# Tuning a nanobody against a DUF6894 family protein

The starting design is a nanobody that sits against a helix and neighboring loops of its target, a DUF6894 family protein from Nitrobacteraceae.

Target: MTRYFFPLLGGIRLSDDSGIDLPNRGAAIEHAARIARGVAKGTPNYAGPSRFVVVINESGEEVFRAPVQHRN

Starting design: QVQLQESGGGSVQAGGSLRLSCVASGSVSGIILMDWYRQAPGKQRELVAGISSAGDTAYGDFVKGRFTISRDNAKNTVYLQMDSLKPEDTAVYYCAALTFSLYRGLSTYWGHGTQVTVSS

This is the structural model for those sequences.
């Protein structure tokens, strides 16, 4: 279990205050994809080619980013 | 602000079933994820199941097909159907809601939990 954070980028930087404990990077990537699709559906004006949910590990490293687009 | 109310916990024998409910109220329009977590004494809180506003689901590896998450958007409610329960499933189960707004970004809200006890 490791803490991951999911800030949004591409407009005003929007932080993730608390993060969440997840068992591995694959779970964190899936979590980010769920956020990105939820944001795109709920706030379509935010969606776009330069908007991302970023996955940050406990060390502060970016390990993935999911585009905020309405896909699949 | 979002308020979460869990219900449906209780005691069952191994092999039994329970159905948990989580009702969200307050500023619910910003909710993008509704998830179930659990925490047993002395253990870290872990994801059980989650569902996004777009309909995507996720399950913890330990679930192995035994639990099913679903939602009723009209009632702002998510359900966790728990079948084939094992003593290892004994924990407090928490509902969590993740909200998004252009003003605040991401915020997480937690319910106060419902106890599930599975006896052998």
């Amino acid at each position: 279990m490791t803490r991951y954070f999911f800030p949004l980028l591409g407009g005003i930087r929007l932080s993730d205050d608390s993060g969440i404990d997840l068992p591995n990077r694959g779970a964190a990537i899936e979590h980010a994809a769920r956020i990105a699709r939820g944001v795109a559906k709920g706030t379509p004006n935010y969606a776009g080619p330069s908007r991302f949910v970023v996955v940050i590990n406990e060390s502060g490293e970016e390990v993935f980013r999911a585009p905020v687009q309405h896909r699949n | 602000q979002v308020q979460l109310q869990e219900s449906g916990g209780g005691s069952v024998q191994a092999g039994g079933s329970l159905r948990l409910s989580c009702v969200a109220s307050g500023s619910v329009s910003g909710i993008i994820l509704m998830d179930w977590y659990r925490q047993a004494p002395g253990k870290q809180r872990e994801l059980v199941a989650g569902i996004s506003s777009a309909g995507d689901t996720a399950y913890g590896d330990f679930v192995k097909g035994r639990f099913t998450i679903s939602r009723d958007n009209a009632k702002n409610t998510v359900y966790l159907q728990m079948d084939s329960l094992k003593p290892e499933d004994t924990a407090v189960y928490y509902c969590a809601a993740l909200t998004f707004s252009l003003y605040r970004g991401l915020s997480t809200y937690w319910g106060h939990g419902t106890q599930v006890t599975v006896s052998s």

Numbering is sequential along each chain, not by an antibody scheme. The binder's CDR1 and CDR2 loops lie along the helix, where binder D35 and D56 form salt bridges with target R34 and R37, respectively. CDR3 covers a largely hydrophobic patch including target L8, I35, V39 and Y46, while the framework rests against target I20.

All structures and binding effects here are computer predictions, not measurements. Each round tests substitutions against the parent sequence, the best design so far.

## Round 1: F100Y

Binder F100, in CDR3, nestles among target L8, L14, V39, T43 and Y46. What does adding a hydroxyl do?

Prediction: The modelled interaction gets weaker. Tyrosine keeps the other contacts but loses target Y46, suggesting that a polar tip fits this patch poorly.

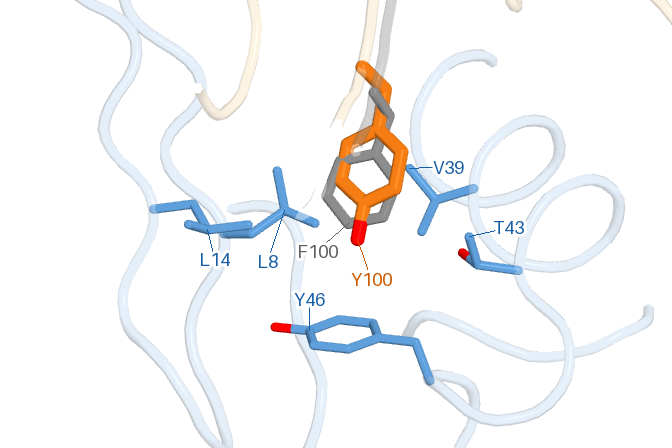
F100Y among target L8, V39 and Y46, with the old side chain gray, the new one orange and target residues blue. Dashes in these pictures mark polar contacts in a single prediction; the discussion ignores those that don't recur across predictions.

## Round 2: A54S

In CDR2, binder A54 touches target R37. Does a small polar serine change things?

Prediction: The variant scores about level with the parent sequence, which stays. Serine contacts target K41 instead, apparently an even trade.

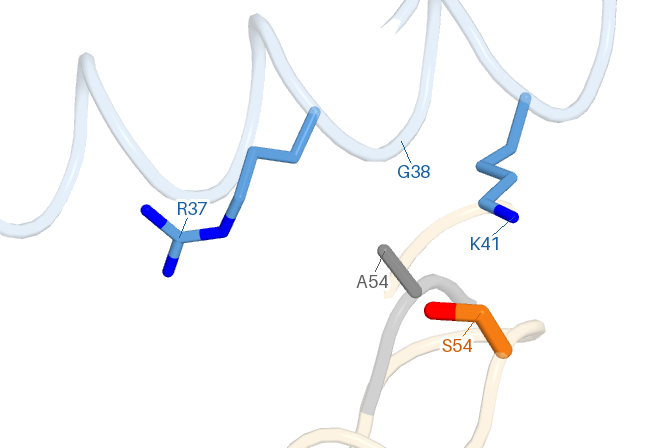
A54S beside target R37, G38 and K41.

## Round 3: I32V

Binder I32, in CDR1, lies against I35, G38 and V39 of the target helix. What if it is a carbon shorter?

Prediction: The predicted effect is positive, and I32V is carried forward. Valine gives up target I35, but binder L33 picks it up, binder S52 reaches target R34, and binder S53 hydrogen-bonds to the backbone of target G38. The smaller side chain may let its neighbors settle closer.

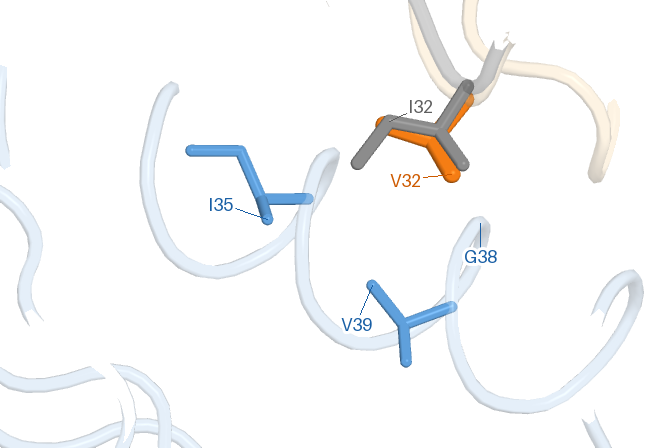
I32V against target I35, G38 and V39.

## Round 4: L33M

Binder L33, also in CDR1, rests on target R34 and I35. How does a longer, unbranched methionine compare?

Prediction: It scores below the parent sequence. Methionine keeps those contacts and adds target H31, while the framework gains target L22 and loses M1. The contacts alone don't explain the drop.

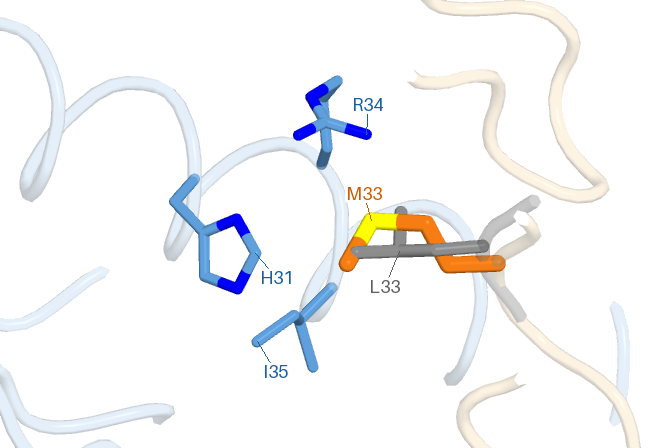
L33M near target H31, R34 and I35.

## Round 5: A58N

Binder A58, in CDR2, meets target E30 and R34. Does an amide suit these charged neighbors?

Prediction: The substitution is computed to be unfavorable. Asparagine hydrogen-bonds to target R34 but loses E30, and binder S52 and D56 no longer lean on that arginine. The new bond probably costs too much surrounding packing.

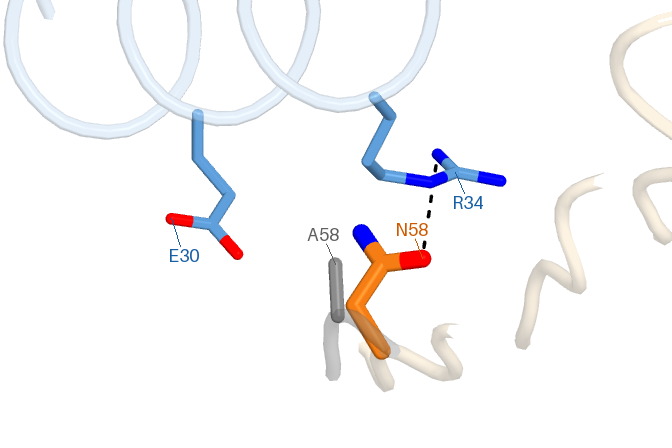
A58N beside target E30 and R34.

## Round 6: D56E

Binder D56, in CDR2, touches target R34 and forms a salt bridge with R37. What happens with the same charge on a longer arm?

Prediction: The predicted effect is negative. The bridge survives, but binder positions 52 and 56 lose target R34, and binder A54 and A58 shed helix contacts too. The extra length seems to nudge CDR2 away.

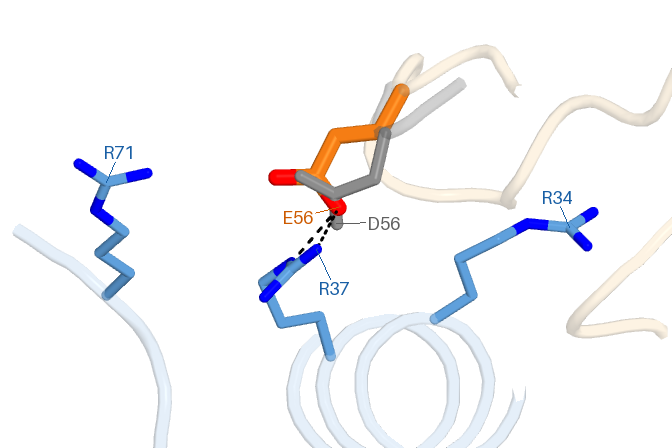
D56E with target R34, R37 and R71.

## Round 7: L33F + F100Q

Binder L33 sits on target R34 and I35, and binder F100 on the patch around target V39. What if the first gains a ring while the second trades its ring for an amide?

Prediction: By the model, this variant is far less likely to bind. It cannot be placed reliably on the target. Crowding at the helix or lost hydrophobic burial could be responsible.

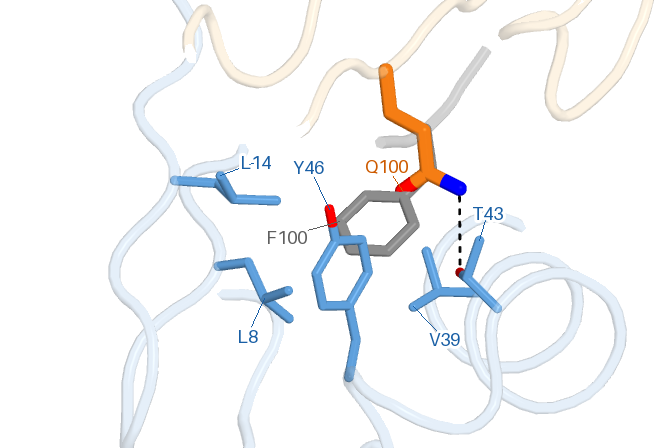
F100Q with target L8, L14, V39, T43 and Y46.

## Round 8: L33G + D56E

This pair removes the binder leucine lying on target R34 and I35 and lengthens the aspartate paired with target R37. How does the interface respond?

Prediction: The modelled interaction gets much weaker, and no dependable arrangement emerges. D56E alone was milder, which suggests that losing the leucine adds to the damage.

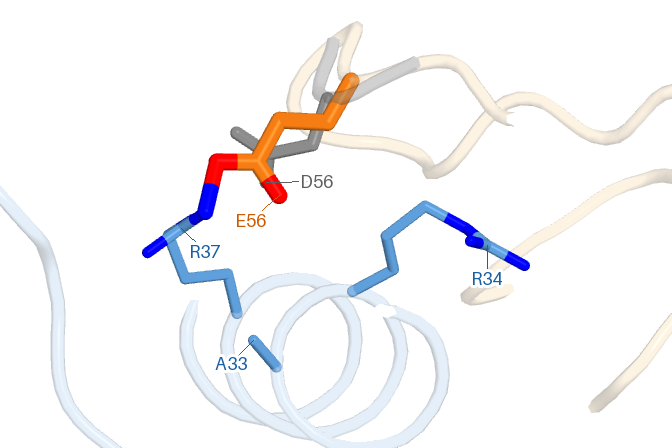
D56E near target A33, R34 and R37.

## Round 9: S53D + F100Y

Binder S53, in CDR2, hydrogen-bonds with target G38 and K41, while binder F100 fills the hydrophobic patch. What do a new charge and a hydroxyl do together?

Prediction: The pair scores far below the parent sequence. Aspartate only grazes the helix, tyrosine again loses target Y46, and CDR2 loosens around target E30 and R34, although binder L106 gains target S15 and D16. Unlike serine, a carboxylate cannot donate a hydrogen bond, which may contribute.

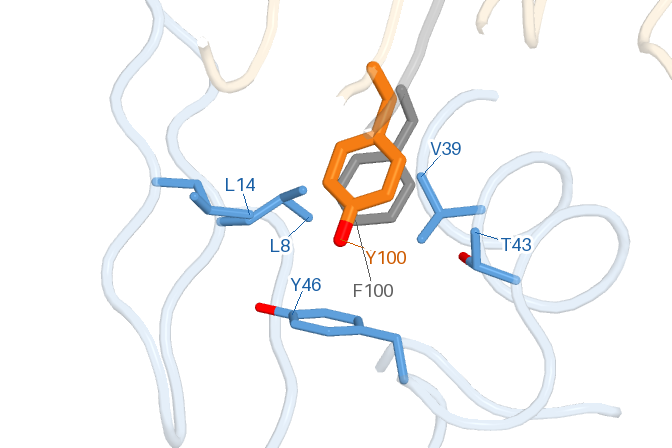
F100Y among target L8, L14, V39, T43 and Y46.

## Round 10: L33D + S101M

Binder L33 contacts target R34 and I35, while binder S101, in CDR3, just brushes target L14. How do an acid near the arginine and a methionine near the target leucine fare?

Prediction: The predicted effect is strongly negative, with no trustworthy binding geometry. A charge beside target I35 is plausibly costly, but neither substitution is tested alone.

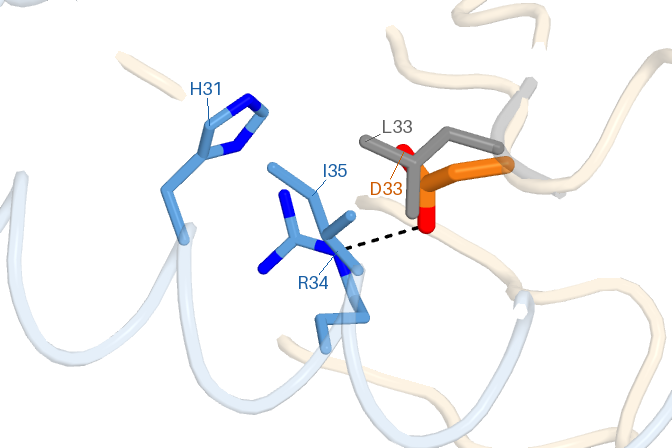
L33D with target H31, R34 and I35.

## Round 11: L33G

Here the only change removes binder L33's side chain from target R34 and I35. What does glycine do by itself?

Prediction: It is computed to be highly unfavorable, and the model finds no convincing complex. With methionine also falling short, the site appears to prefer leucine's particular hydrophobic shape.

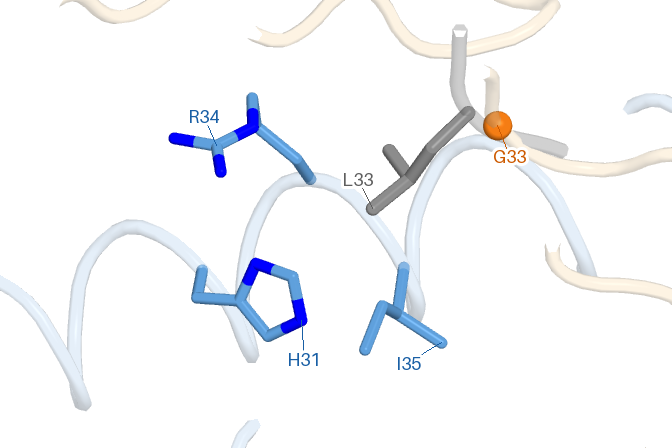
L33G beside target H31, R34 and I35.

## Round 12: L106K

Binder L106, in CDR3, touches the hydrophobic target residues F6, L8 and I35. What happens when it becomes a charged lysine?

Prediction: The modelled interaction gets stronger, and L106K joins the parent sequence. Lysine swaps those contacts for a salt bridge with target D17, and its backbone hydrogen-bonds to target S15. Elsewhere the binder gains target I12 and L22, and its V32 regains target I35, while some other contacts lapse. The position probably lies at the patch's rim, where a long side chain can reach the acidic loop.

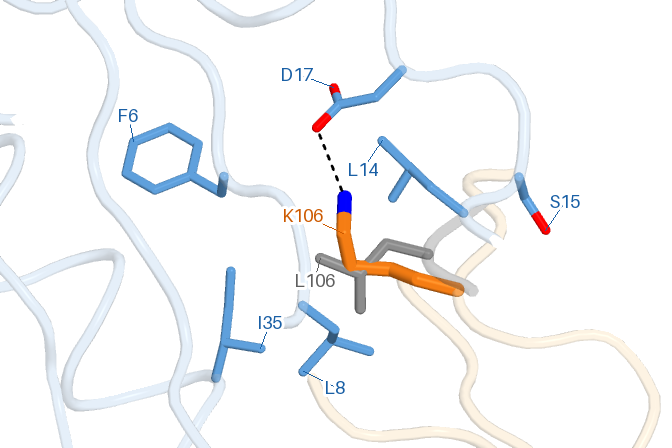
L106K with target F6, L8, S15, D17 and I35.

## Round 13: G50E + R104T

Binder G50, in CDR2, skims target R34, and binder R104, in CDR3, skims target S15. What follows from adding an acid and removing a base?

Prediction: The variant scores far below the parent sequence. Glutamate hydrogen-bonds to target H31 and pairs with R34, but binder D35 loses its own bridge to that arginine. Threonine hardly reaches target L14. The new acid may simply displace an existing partner, though its share of the drop is unknown.

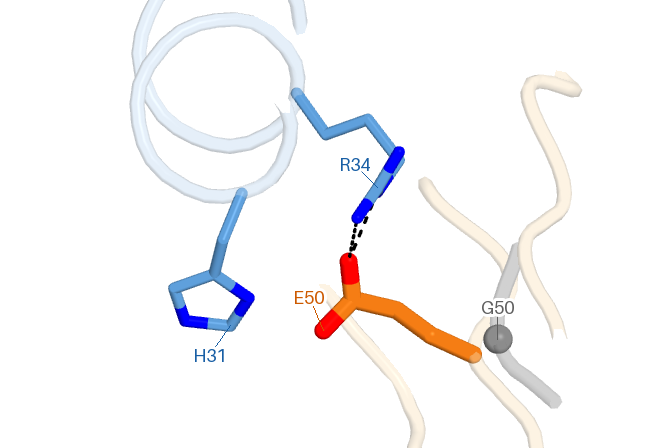
G50E next to target H31 and R34.

## Round 14: S107K

Binder S107, in CDR3, makes no consistent contact with the target. Does another lysine near the acidic loop matter?

Prediction: The predicted effect is neutral, so serine stays. The lysine only brushes target D16, probably too loosely to help, and binder K106 loses its hydrogen bond to target S15.

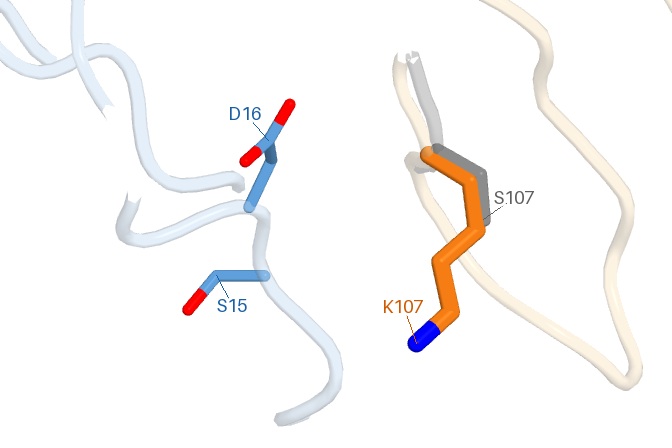
S107K near target S15 and D16.

## Round 15: S53N + Y103R

Binder S53 now hydrogen-bonds through its backbone to target K41, while binder Y103, in CDR3, has no lasting partner. What do asparagine and arginine bring?

Prediction: The design is more likely to bind, by the model, and both substitutions are kept. Asparagine lies against target G38 and hydrogen-bonds to its backbone, while arginine stays unengaged. Binder K106 gains hydrogen bonds to the backbone of target F6 and D16, though binder A54 loses target R37. The contacts point toward asparagine, but the credit cannot be divided.

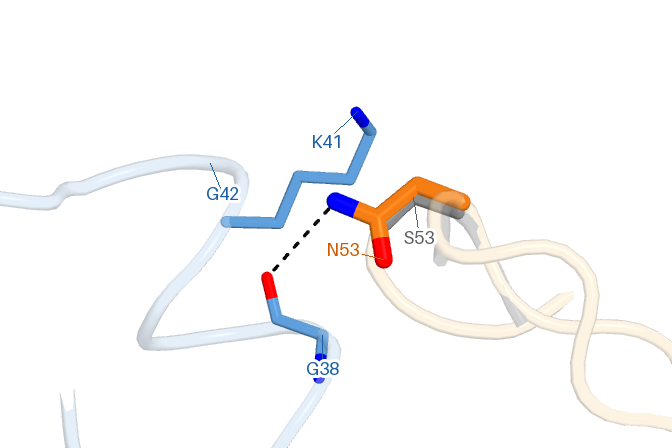
S53N beside target G38, K41 and G42.

## Round 16: F100G + L102G

In CDR3, binder F100 contacts target L8, I12, V39, T43 and Y46, and binder L102 also covers target T43 and Y46. What if both become glycine?

Prediction: The change is computed to be very unfavorable, leaving the binder without a reliable placement. It likely both uncovers the hydrophobic patch and makes the loop floppier.

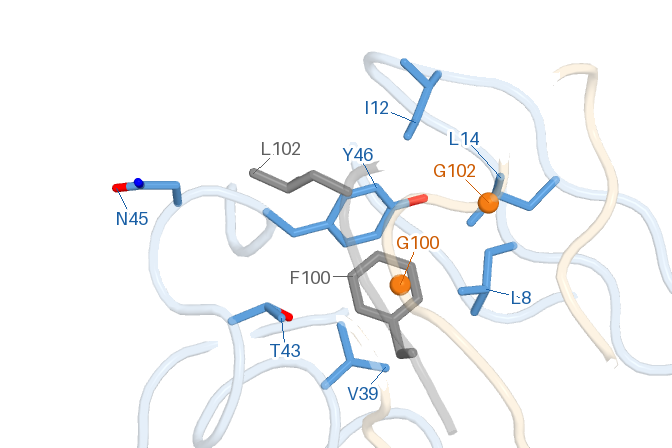
F100G + L102G with target L8, I12, V39, T43 and Y46.

## Round 17: G50F + D56E

Binder G50 scarcely meets target R34, while binder D56 touches it and bridges to target R37. How does CDR2 take extra bulk at both sites?

Prediction: The modelled interaction gets far weaker. The ring lies on target H31 and R34, and glutamate keeps the R37 bridge, but binder D35 and A58 lose their hold on target R34. As with G50E, a side chain here may disturb the arginine's existing partners.

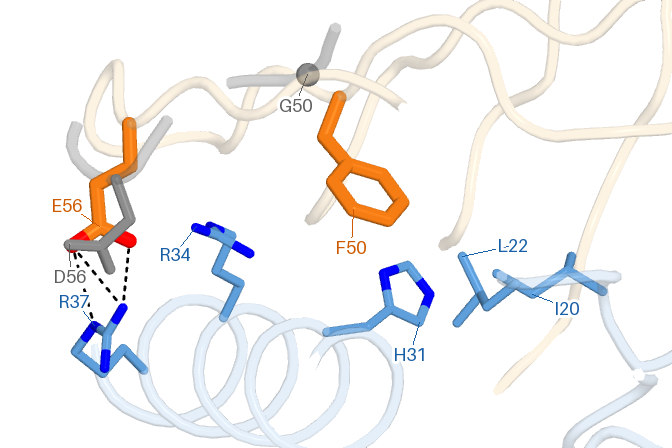
G50F + D56E with target I20, L22, H31, R34 and R37.

## Round 18: D35E + F100E

Binder D35, in CDR1, pairs with target R34, and binder F100 occupies the patch around target V39. What does glutamate do in both places?

Prediction: By the model, binding becomes much less likely, and the complex's geometry is uncertain. Burying a charge is a plausible cause, though the longer acid at binder position 35 could also contribute.

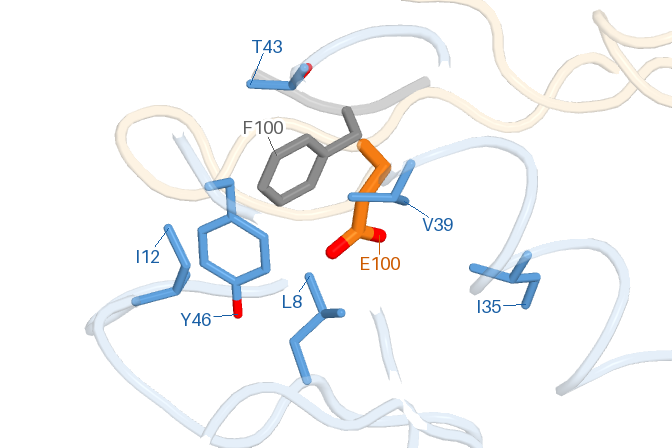
F100E, laid onto the earlier design's pose, with target L8, I12, I35, V39, T43 and Y46.

## Round 19: K106L

Binder K106 hydrogen-bonds to the backbone of target F6 and D16 and pairs with D17. How does the original leucine compare in today's parent sequence?

Prediction: Leucine scores below lysine, which stays. It touches target L8 and I35 but forfeits the polar links, supporting the idea that those matter more here.

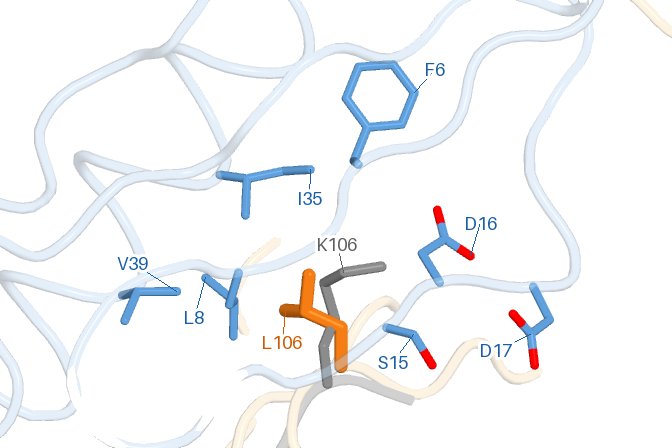
K106L with target F6, L8, D16, D17 and I35.

## The final design: I32V + S53N + Y103R + L106K

The best design carries these four substitutions. In the predictions it scores far above the start, and its interface is modelled with confidence.

Final design: QVQLQESGGGSVQAGGSLRLSCVASGSVSGIVLMDWYRQAPGKQRELVAGISNAGDTAYGDFVKGRFTISRDNAKNTVYLQMDSLKPEDTAVYYCAALTFSLRRGKSTYWGHGTQVTVSS

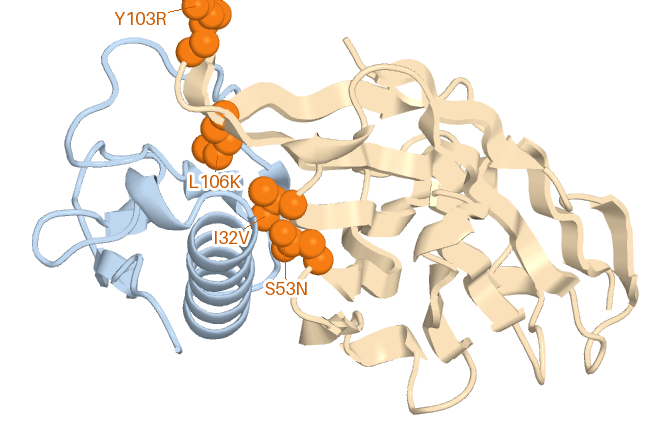
The final complex, with the target pale blue, the binder pale orange and side chains that differ from the start as orange spheres.

## What this target wants from a binder

The predictions favor a hydrophobic center with precisely fitted polar edges. In the center, they prefer a compact valine at binder position 32, leucine at 33 against target R34 and I35, and phenylalanine at 100 among target L8, V39 and Y46, flanked by binder L98 and L102.

At the edges, they favor keeping the short acids at binder 35 and 56 for target R34 and R37, and placing lysine at binder 106 for target D17. A neutral hydrogen-bond donor at binder 53 appears to suit target G38, although asparagine was tested only alongside Y103R.

The model disfavors replacing binder L33, making F100 more polar, and enlarging D56 or A58. Designs that fill the space at binder G50 also fare poorly, though always in combination. Around target R34 especially, a new contact seems not to be worth displacing an established one.